# Designing a minibinder for an FHA domain-containing protein

The target is an FHA domain-containing protein from uncultured Acetatifactor sp.

Target sequence: MIGRKSGQGIPIQIEVYAGRCRNKTASLELHDRLTIGSAADCDIIFDDSEVAPLHSCIRVDGDQVYIEDLGSPQGTALNGMRIQGQNRLRSGETISIGPVEFGLRYARPERGIV

Starting binder: RKIHFFQNKNFVIMIAQDLEKKIMKVNVTLFDVHPGEPPVVKKEEAFTLEYESEEDFRKKASEIVREAEAQ

Predicted complex (target, then binder):
């Protein structure tokens, strides 16, 4: 099976919103998936009682990036709209999980030309 | 690597944990909260720590959170 782009992950940037204050940006690489939740084994961990231990994940399917709710009690919202299961995640969109809201950005890889 | 967030109305703490190098890059933002107004940044700090184990990581992270809560 032919893998994608020689094992390089997609660089992503996460900015947690705190009202109008400037937010800190965190960087990760997205290879297959990144888990989001309150559990210590998640890739992105929010220490908050309203965030499920495994709340949501960001994953790659083909050339597209998706956000998936993993059955959380509070749900996952994309740009203020609660998603059901999974949804396409475009760079610059806003994700909400419980009381937490964060932005996610990534650069689209060029199509097969490197 | 893992990214940890600890937050409330008074602060946002972001800790980037490098599991291989056993380092934690910490960003602390403290806010002044005034009734009827948006929060205003009071203080920002950024620093890096080394840790020896996951238990030591949790201990250091808890100390950082407690210090932010005390301010």
């Amino acid at each position: 099976m032919i893998g994608r782009k020689s094992g390089q992950g997609i660089p992503i940037q996460i900015e947690v919103y705190a009202g109008r204050c400037r937010n800190k940006t965190a960087s990760l690489e997205l290879h297959d998936r990144l888990t989001i939740g309150s559990a210590a084994d998640c890739d992105i961990i929010f220490d908050d009682s309203e965030v499920a231990p495994l709340h949501s994940c960001i994953r790659v399917d083909g050339d597209q990036v998706y956000i998936e709710d993993l059955g959380s009690p509070q749900g996952t919202a994309l740009n203020g709209m609660r998603i059901q299961g999974q949804n396409r995640l475009r760079s610059g969109e806003t994700i909400s999980i419980g009381p937490v809201e964060f932005g996610l950005r990534y650069a689209r890889p060029e199509r097969g030309i490197v | 690597r893992k990214i940890h967030f600890f937050q409330n109305k008074n602060f946002v703490i972001m800790i980037a944990q490098d599991l291989e190098k056993k380092i934690m890059k910490v960003n602390v933002t403290l806010f002044d909260v005034h009734p009827g107004e948006p929060p205003v940044v009071k203080k920002e700090e950024a620093f890096t720590l080394e840790y020896e184990s996951e238990e030591d990581f949790r201990k250091k992270a808890s100390e950082i959170v407690r210090e932010a809560e005390a301010q």

All structures and binding effects described here are computed predictions, not laboratory measurements.

## Trial 1: F31I and E44N

The binder's Phe31, in strand 3, rests against target Ala18 and Cys21, while its Glu44, in strand 4, grazes target Lys24. What do F31I and E44N do?

They are predicted to weaken binding greatly, so the starting design remains the reference, the best so far, on which each trial builds. No reliable bound structure emerges to show which change matters.

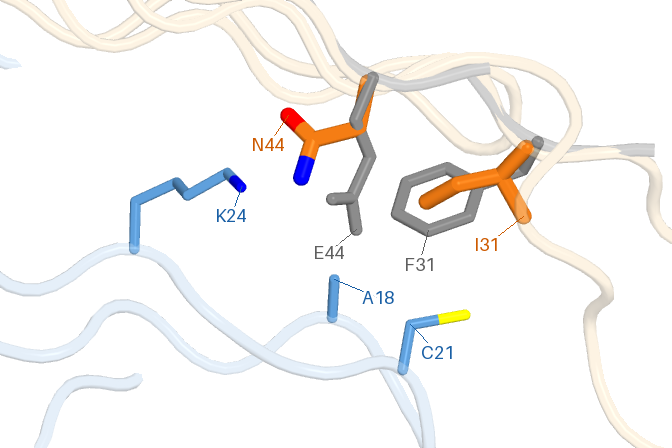
F31I and E44N overlaid near target Ala18, Cys21 and Lys24, with old side chains gray, new ones orange and target residues blue. Here and below, any dashes link polar atoms that lie close in one sampled model; the description keeps to bonds found in a majority of the models.

## Trial 2: F5Y and P38M

In binder strand 1, Phe5 nestles among target Val16, Ile44 and Phe46, with backbone hydrogen bonds to Ile45 and Asp47. Binder loop residue Pro38 touches target Arg20. How do F5Y and P38M fare?

The pair is expected to hurt badly, and the binder cannot be placed with confidence. Tyrosine's hydroxyl may be costly to bury among hydrophobic residues.

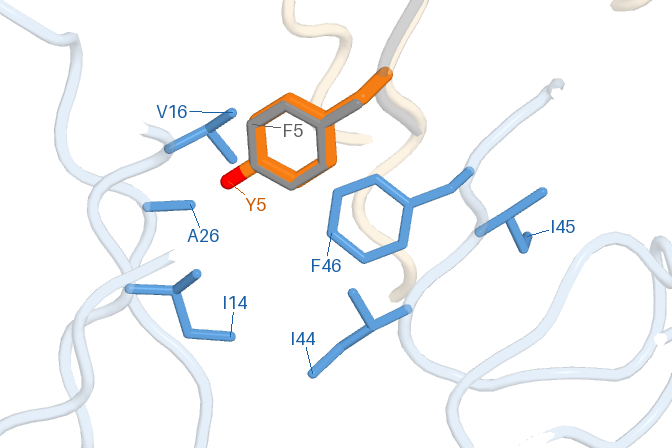
F5Y overlaid near target Val16, Ile44 and Phe46.

## Trial 3: I3Q and F6M

Also in strand 1, binder Ile3 contacts target Ala26 and Leu28 and pairs with the backbone of Asp43 and Ile45. Binder Phe6 leans on target Asp47. What follows from I3Q and F6M?

These changes are predicted to impair binding severely, leaving no dependable pose. Polar glutamine may suit the nonpolar patch poorly, though its effect is not isolated.

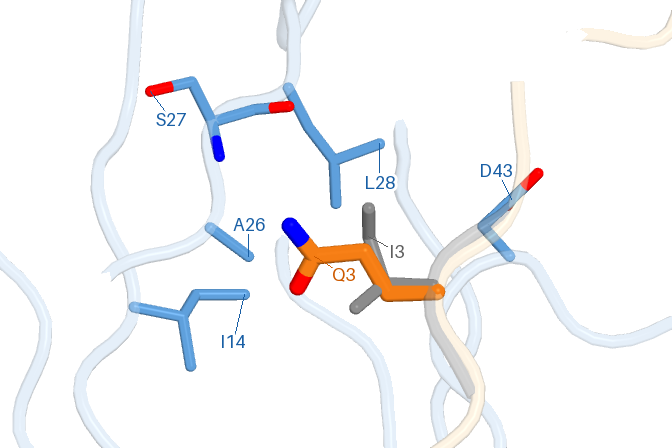
I3Q overlaid near target Ala26 and Leu28.

## Trial 4: F5E, F31Y and E44Q

Binder Phe5 and Phe31 cover nonpolar target residues, and binder Glu44 skims target Lys24. Do F5E, F31Y and E44Q help or hurt?

They are expected to hurt greatly, and no convincing complex forms. One plausible cost is burying glutamate's charge beside target Val16 and Phe46.

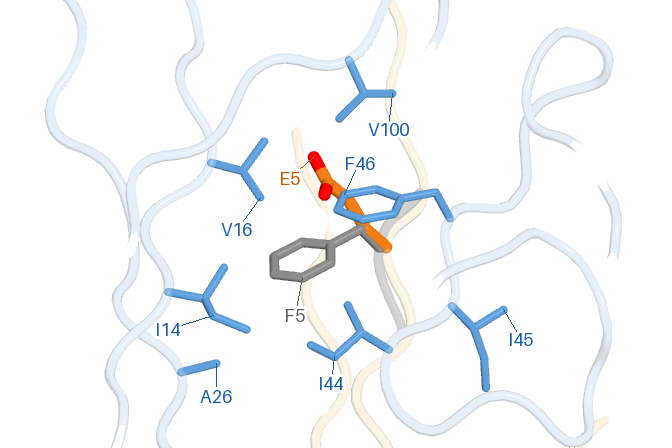
F5E overlaid near target Val16, Ile44 and Phe46.

## Trial 5: F5I and Q7E

Binder Phe5 occupies the hydrophobic patch, while Gln7, further along its strand, only brushes target Val16, Tyr17 and Val100. What about F5I with Q7E?

The combination is predicted to weaken binding sharply. Without a trustworthy pose, contacts cannot say whether the smaller side chain, the added charge or both are responsible.

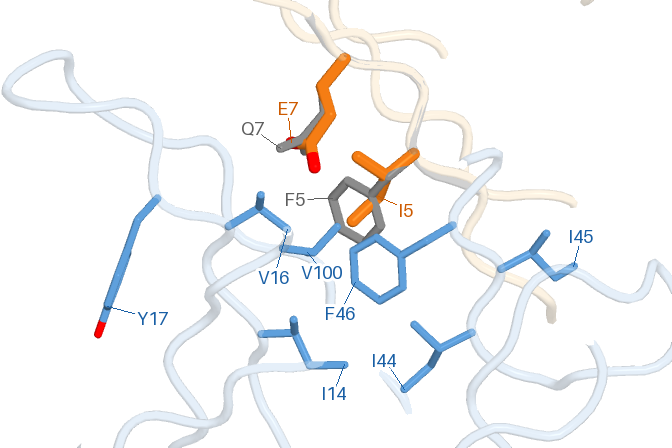
F5I and Q7E overlaid near target Val16, Tyr17 and Phe46.

## Trial 6: R1V, F6Y and E44I

The binder's terminal Arg1 hydrogen-bonds to the backbone of target Ser27 and touches Leu28. Its Phe6 meets target Asp47, and its Glu44 grazes target Lys24. How do R1V, F6Y and E44I compare?

Together they are predicted to impair binding heavily, with no settled placement. Losing the arginine's contacts may contribute.

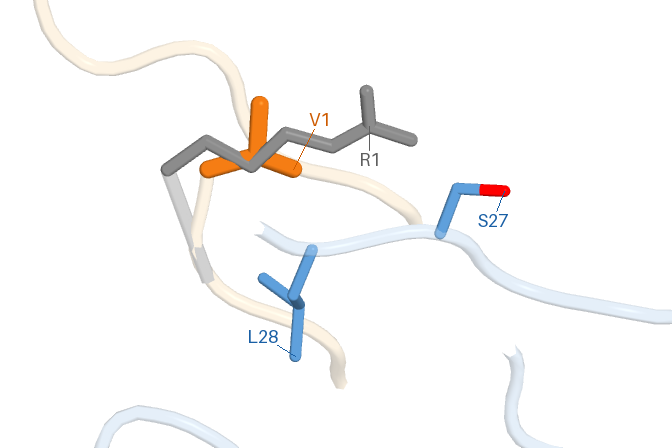
R1V overlaid near target Ser27 and Leu28.

## Trial 7: V12L and P38D

Val12, in binder strand 2, scarcely reaches target Ala18, and binder Pro38 lies against target Arg20. What happens with V12L and P38D?

They are predicted to strengthen binding, and both enter the reference. Leu12 reaches target Val16 and Asp38 keeps the Arg20 contact, although binder Val41 loses target Cys21. Leucine may extend the hydrophobic packing, and aspartate may complement arginine's charge, but no salt bridge appears and neither change is tested alone.

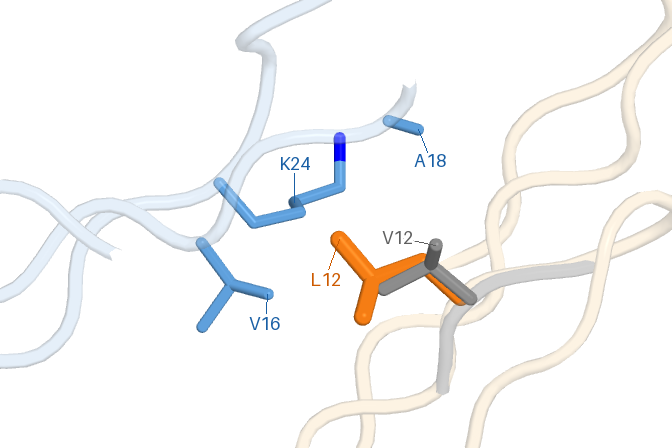
V12L beside target Val16, Ala18 and Lys24.

## Trial 8: F5I and M14R

Binder Phe5 still sits in the hydrophobic patch, and Met14, in binder strand 2, lies along target Lys24, Thr25 and Ala26. What do F5I and M14R bring?

The changes are expected to hurt considerably, yielding no reliable complex. Arginine might be repelled by target Lys24, though F5I could also contribute.

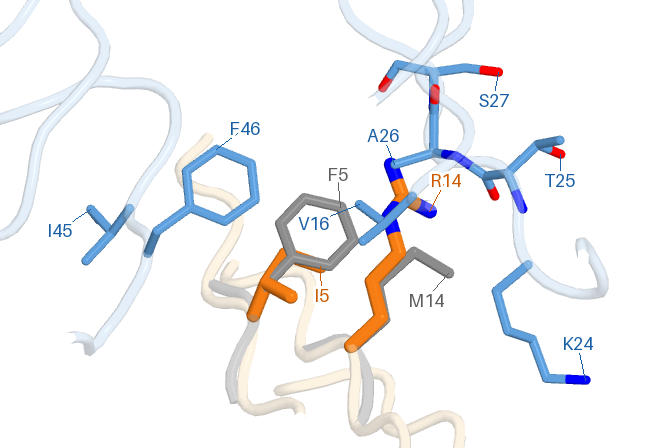
F5I and M14R overlaid near target Val16, Lys24 and Phe46.

## Trial 9: I3W and F31L

Binder Ile3 touches target Ala26 and Leu28, while binder Phe31 now rests on target Ala18. How do I3W and F31L perform?

They are predicted to weaken binding greatly. Trp3 preserves the old contacts, including backbone pairing, but Leu31 trades target Ala18 for Cys21, and binder Asp38 loses target Arg20. The smaller leucine may support this target loop less well, or tryptophan may be too bulky.

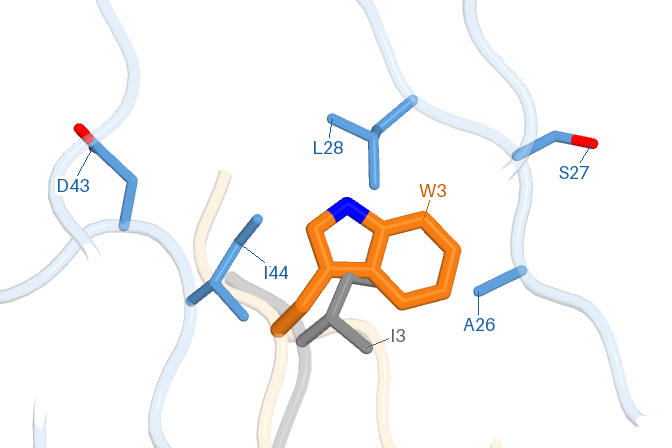
I3W beside target Ala26, Leu28 and Asp43.

## Trial 10: R1L and F5Y

Binder Arg1 bonds to the backbone of target Ser27, and binder Phe5 contacts target Val16, Ile44 and Phe46. What results from R1L and F5Y?

This pair is predicted to impair binding severely, with no credible pose. Leucine cannot make side-chain hydrogen bonds, and tyrosine again brings a hydroxyl to a nonpolar site. Either could matter.

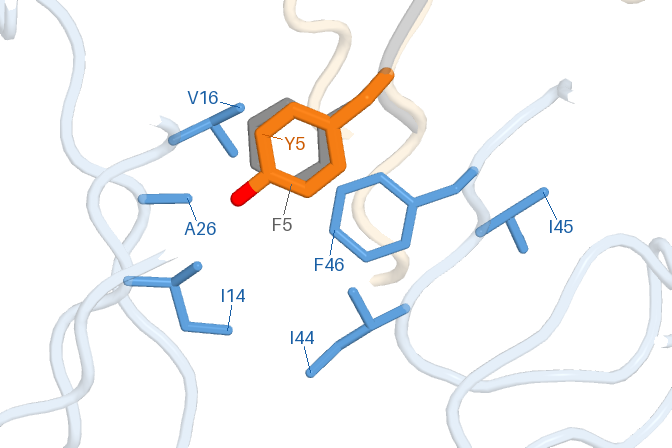
F5Y overlaid near target Val16, Ile44 and Phe46.

## Trial 11: H4R and V41F

His4, in binder strand 1, lies against target Ile45, while Val41, in binder strand 4, has no consistent partner. Where do H4R and V41F lead?

They are expected to hurt substantially. Yet Arg4 retains target Ile45, Phe41 meets target Arg22, and binder Glu44 gains a salt bridge to Arg22. The contacts do not explain this outcome.

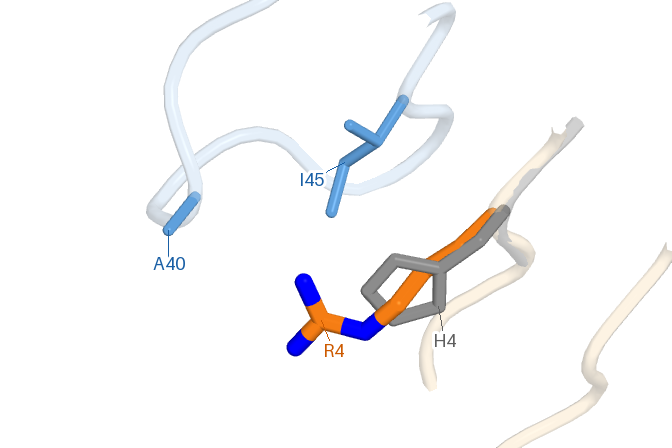
H4R beside target Ala40 and Ile45.

## Trial 12: R1A and L12Y

The binder's Arg1 bonds to target Ser27, and its Leu12 presses against target Val16. What is the effect of R1A and L12Y?

The changes are predicted to weaken binding markedly, and the binder's placement becomes uncertain. Tyrosine may crowd the space that leucine fills, while alanine may give up a terminal anchor.

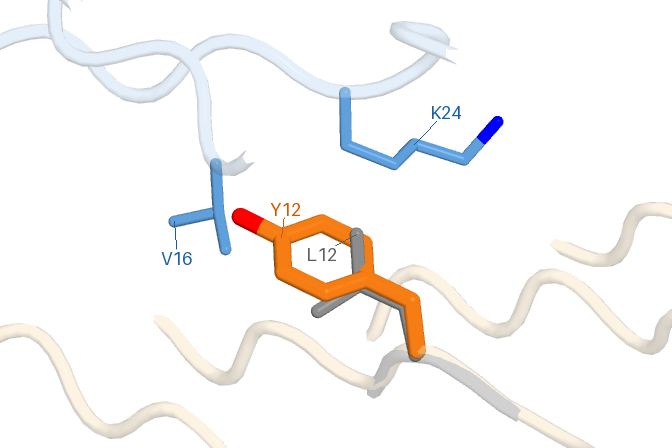
L12Y overlaid near target Val16 and Lys24.

## Trial 13: F5I, K9P and F31Y

Binder Phe5 contacts target Val16, Ile44 and Phe46, binder Phe31 touches target Ala18, and binder loop residue Lys9 has no regular partner. How do F5I, K9P and F31Y fare?

They are predicted to improve binding, and all are carried forward. Ile5 keeps target Val16, Phe46 and the backbone pairing, but loses Ile44. Tyr31 retains Ala18 and adds a hydrogen bond to target Asn23. Binder Gln7 gains one to the backbone of target Tyr17, while binder Met14 and Asn27 lose target Thr25 and Lys24, respectively.

The new hydrogen bonds may outweigh the lost packing, and Pro9, still without a partner, may stiffen its loop. F5I and F31Y both appeared in rejected variants, so the accompanying changes seem to matter.

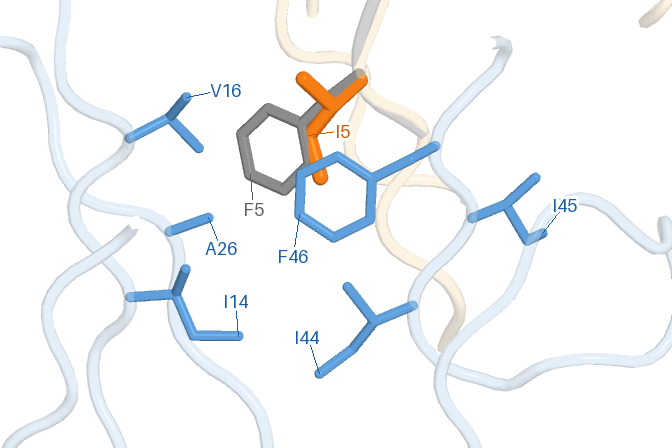
F5I beside target Val16, Ile44 and Phe46.

## Trial 14: I5F and E44D

Binder Ile5 touches target Val16 and Phe46, and binder Glu44 now forms a salt bridge with target Lys24. What do I5F and E44D do?

They are predicted to leave binding about the same, so the reference stands. Phe5 adds target Ile14 and Ile44, and binder Met14 regains target Thr25, but the shorter Asp44 hardly reaches Lys24. These effects may cancel, or each may be small.

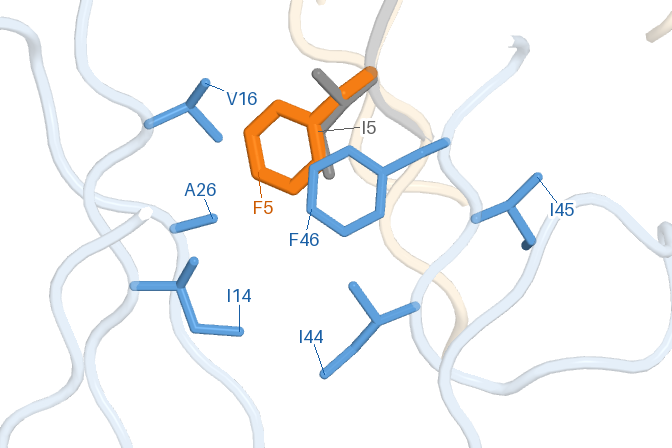
I5F beside target Ile14, Val16, Ile44 and Phe46.

## Trial 15: I5V, F6Y and E44L

The binder's Ile5 sits on the hydrophobic patch, its Phe6 meets target Asp47, and its Glu44 pairs with target Lys24. What follows from I5V, F6Y and E44L?

The set is expected to hurt greatly. The binder shifts, none of the new residues holds a stable contact, and binder Met14 loses target Ala26. Valine may be too small to anchor the strand, though the other changes could share the blame.

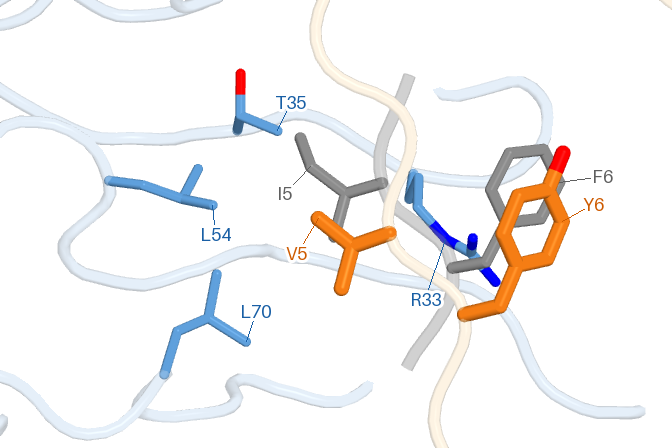
I5V and F6Y near target Arg33, Thr35, Leu54 and Leu70, with the old binder overlaid on the new pose.

## Trial 16: F6E and N27R

Binder Phe6 lies against target Asp47, and Asn27, in binder strand 3, just brushes target Lys24. Do F6E and N27R help or hurt?

They are predicted to impair binding sharply, with no dependable complex. Each puts a charge near a like charge on the target, making repulsion a plausible cause.

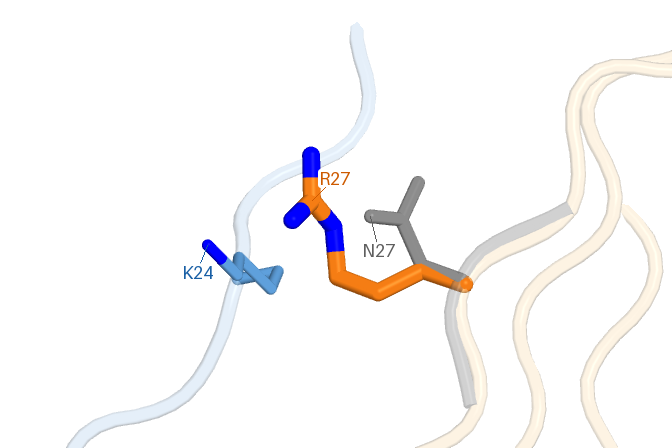
N27R overlaid near target Lys24.

## Trial 17: K25E and A46G

Neither Lys25, in binder strand 3, nor Ala46, in binder strand 4, consistently touches the target. What happens with K25E and A46G?

The pair is expected to help and joins the reference. Neither new residue makes a lasting contact, but binder Asn27 regains target Lys24 as binder Glu44 loses its salt bridge there. Direct contacts offer no clear explanation, although a more negative binder might suit the target's basic loop.

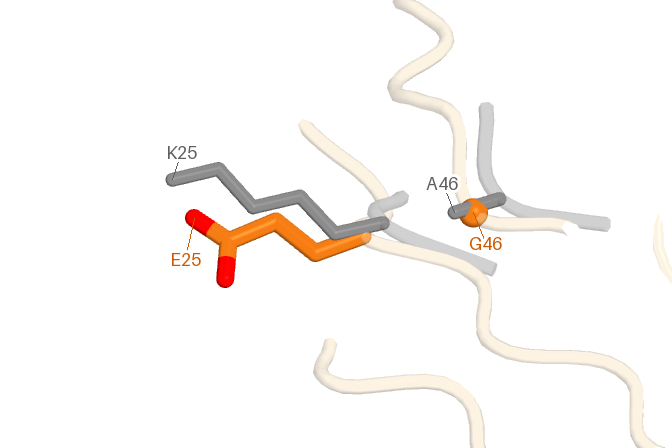
K25E and A46G, with no target residue close enough to draw.

## Trial 18: R1K and I5Y

Binder Arg1 engages target Ser27 and Leu28, while binder Ile5 contacts target Val16 and Phe46. How do R1K and I5Y compare?

They are predicted to weaken binding greatly, and no reliable pose emerges. Every variant with Tyr5 shares this outcome, suggesting an unwelcome hydroxyl, although tyrosine is never tested alone.

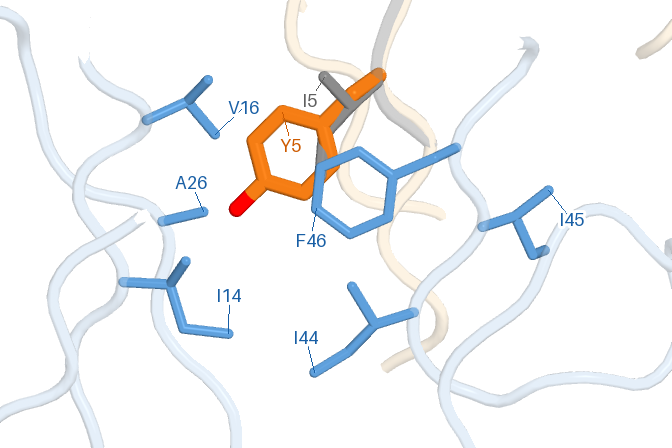
I5Y overlaid near target Val16, Ile44 and Phe46.

## The resulting design

The best design overall comes from trial 17. Its changes, F5I, K9P, V12L, K25E, F31Y, P38D and A46G, are together predicted to strengthen binding greatly over the start, with a confidently modelled interface.

Final binder: RKIHIFQNPNFLIMIAQDLEKKIMEVNVTLYDVHPGEDPVVKKEEGFTLEYESEEDFRKKASEIVREAEAQ

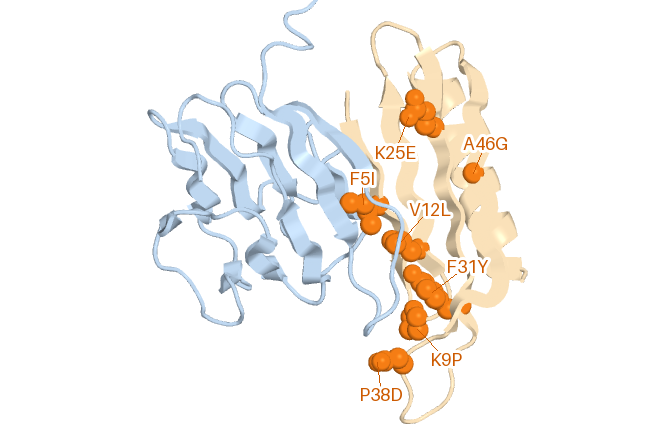
The final complex, with the target pale blue, the binder pale orange and side chains that differ from the start as orange spheres.

## What this target wants from a binder

The predictions favor a binder strand whose backbone pairs with target Asp43, Ile45 and Asp47. Along it, they favor nonpolar Ile3 against target Ala26 and Leu28, and isoleucine or phenylalanine at position 5 against target Val16 and Phe46. Binder Arg1, Lys2 and Gln7 add hydrogen bonds to the target backbone, while binder His4 and Phe6 cover target Ile45 and Asp47.

Beyond that strand, the favored binder places hydrophobic Leu12 and Met14 on target Val16 and Ala26. Its Tyr31 offers a ring to target Ala18 and Cys21 and a hydrogen bond to Asn23. Its Asp38 and neutral Asn27 meet target Arg20 and Lys24. Binder Pro9, Glu25 and Gly46 may contribute indirectly.

The predictions disfavor variants with tyrosine, glutamate or valine at binder position 5, glutamine or tryptophan at 3, tyrosine at 12, replacements for Arg1 or Phe6, or like charges facing target Lys24 and Asp47. Because every trial combines changes, these preferences for individual residues remain inferences.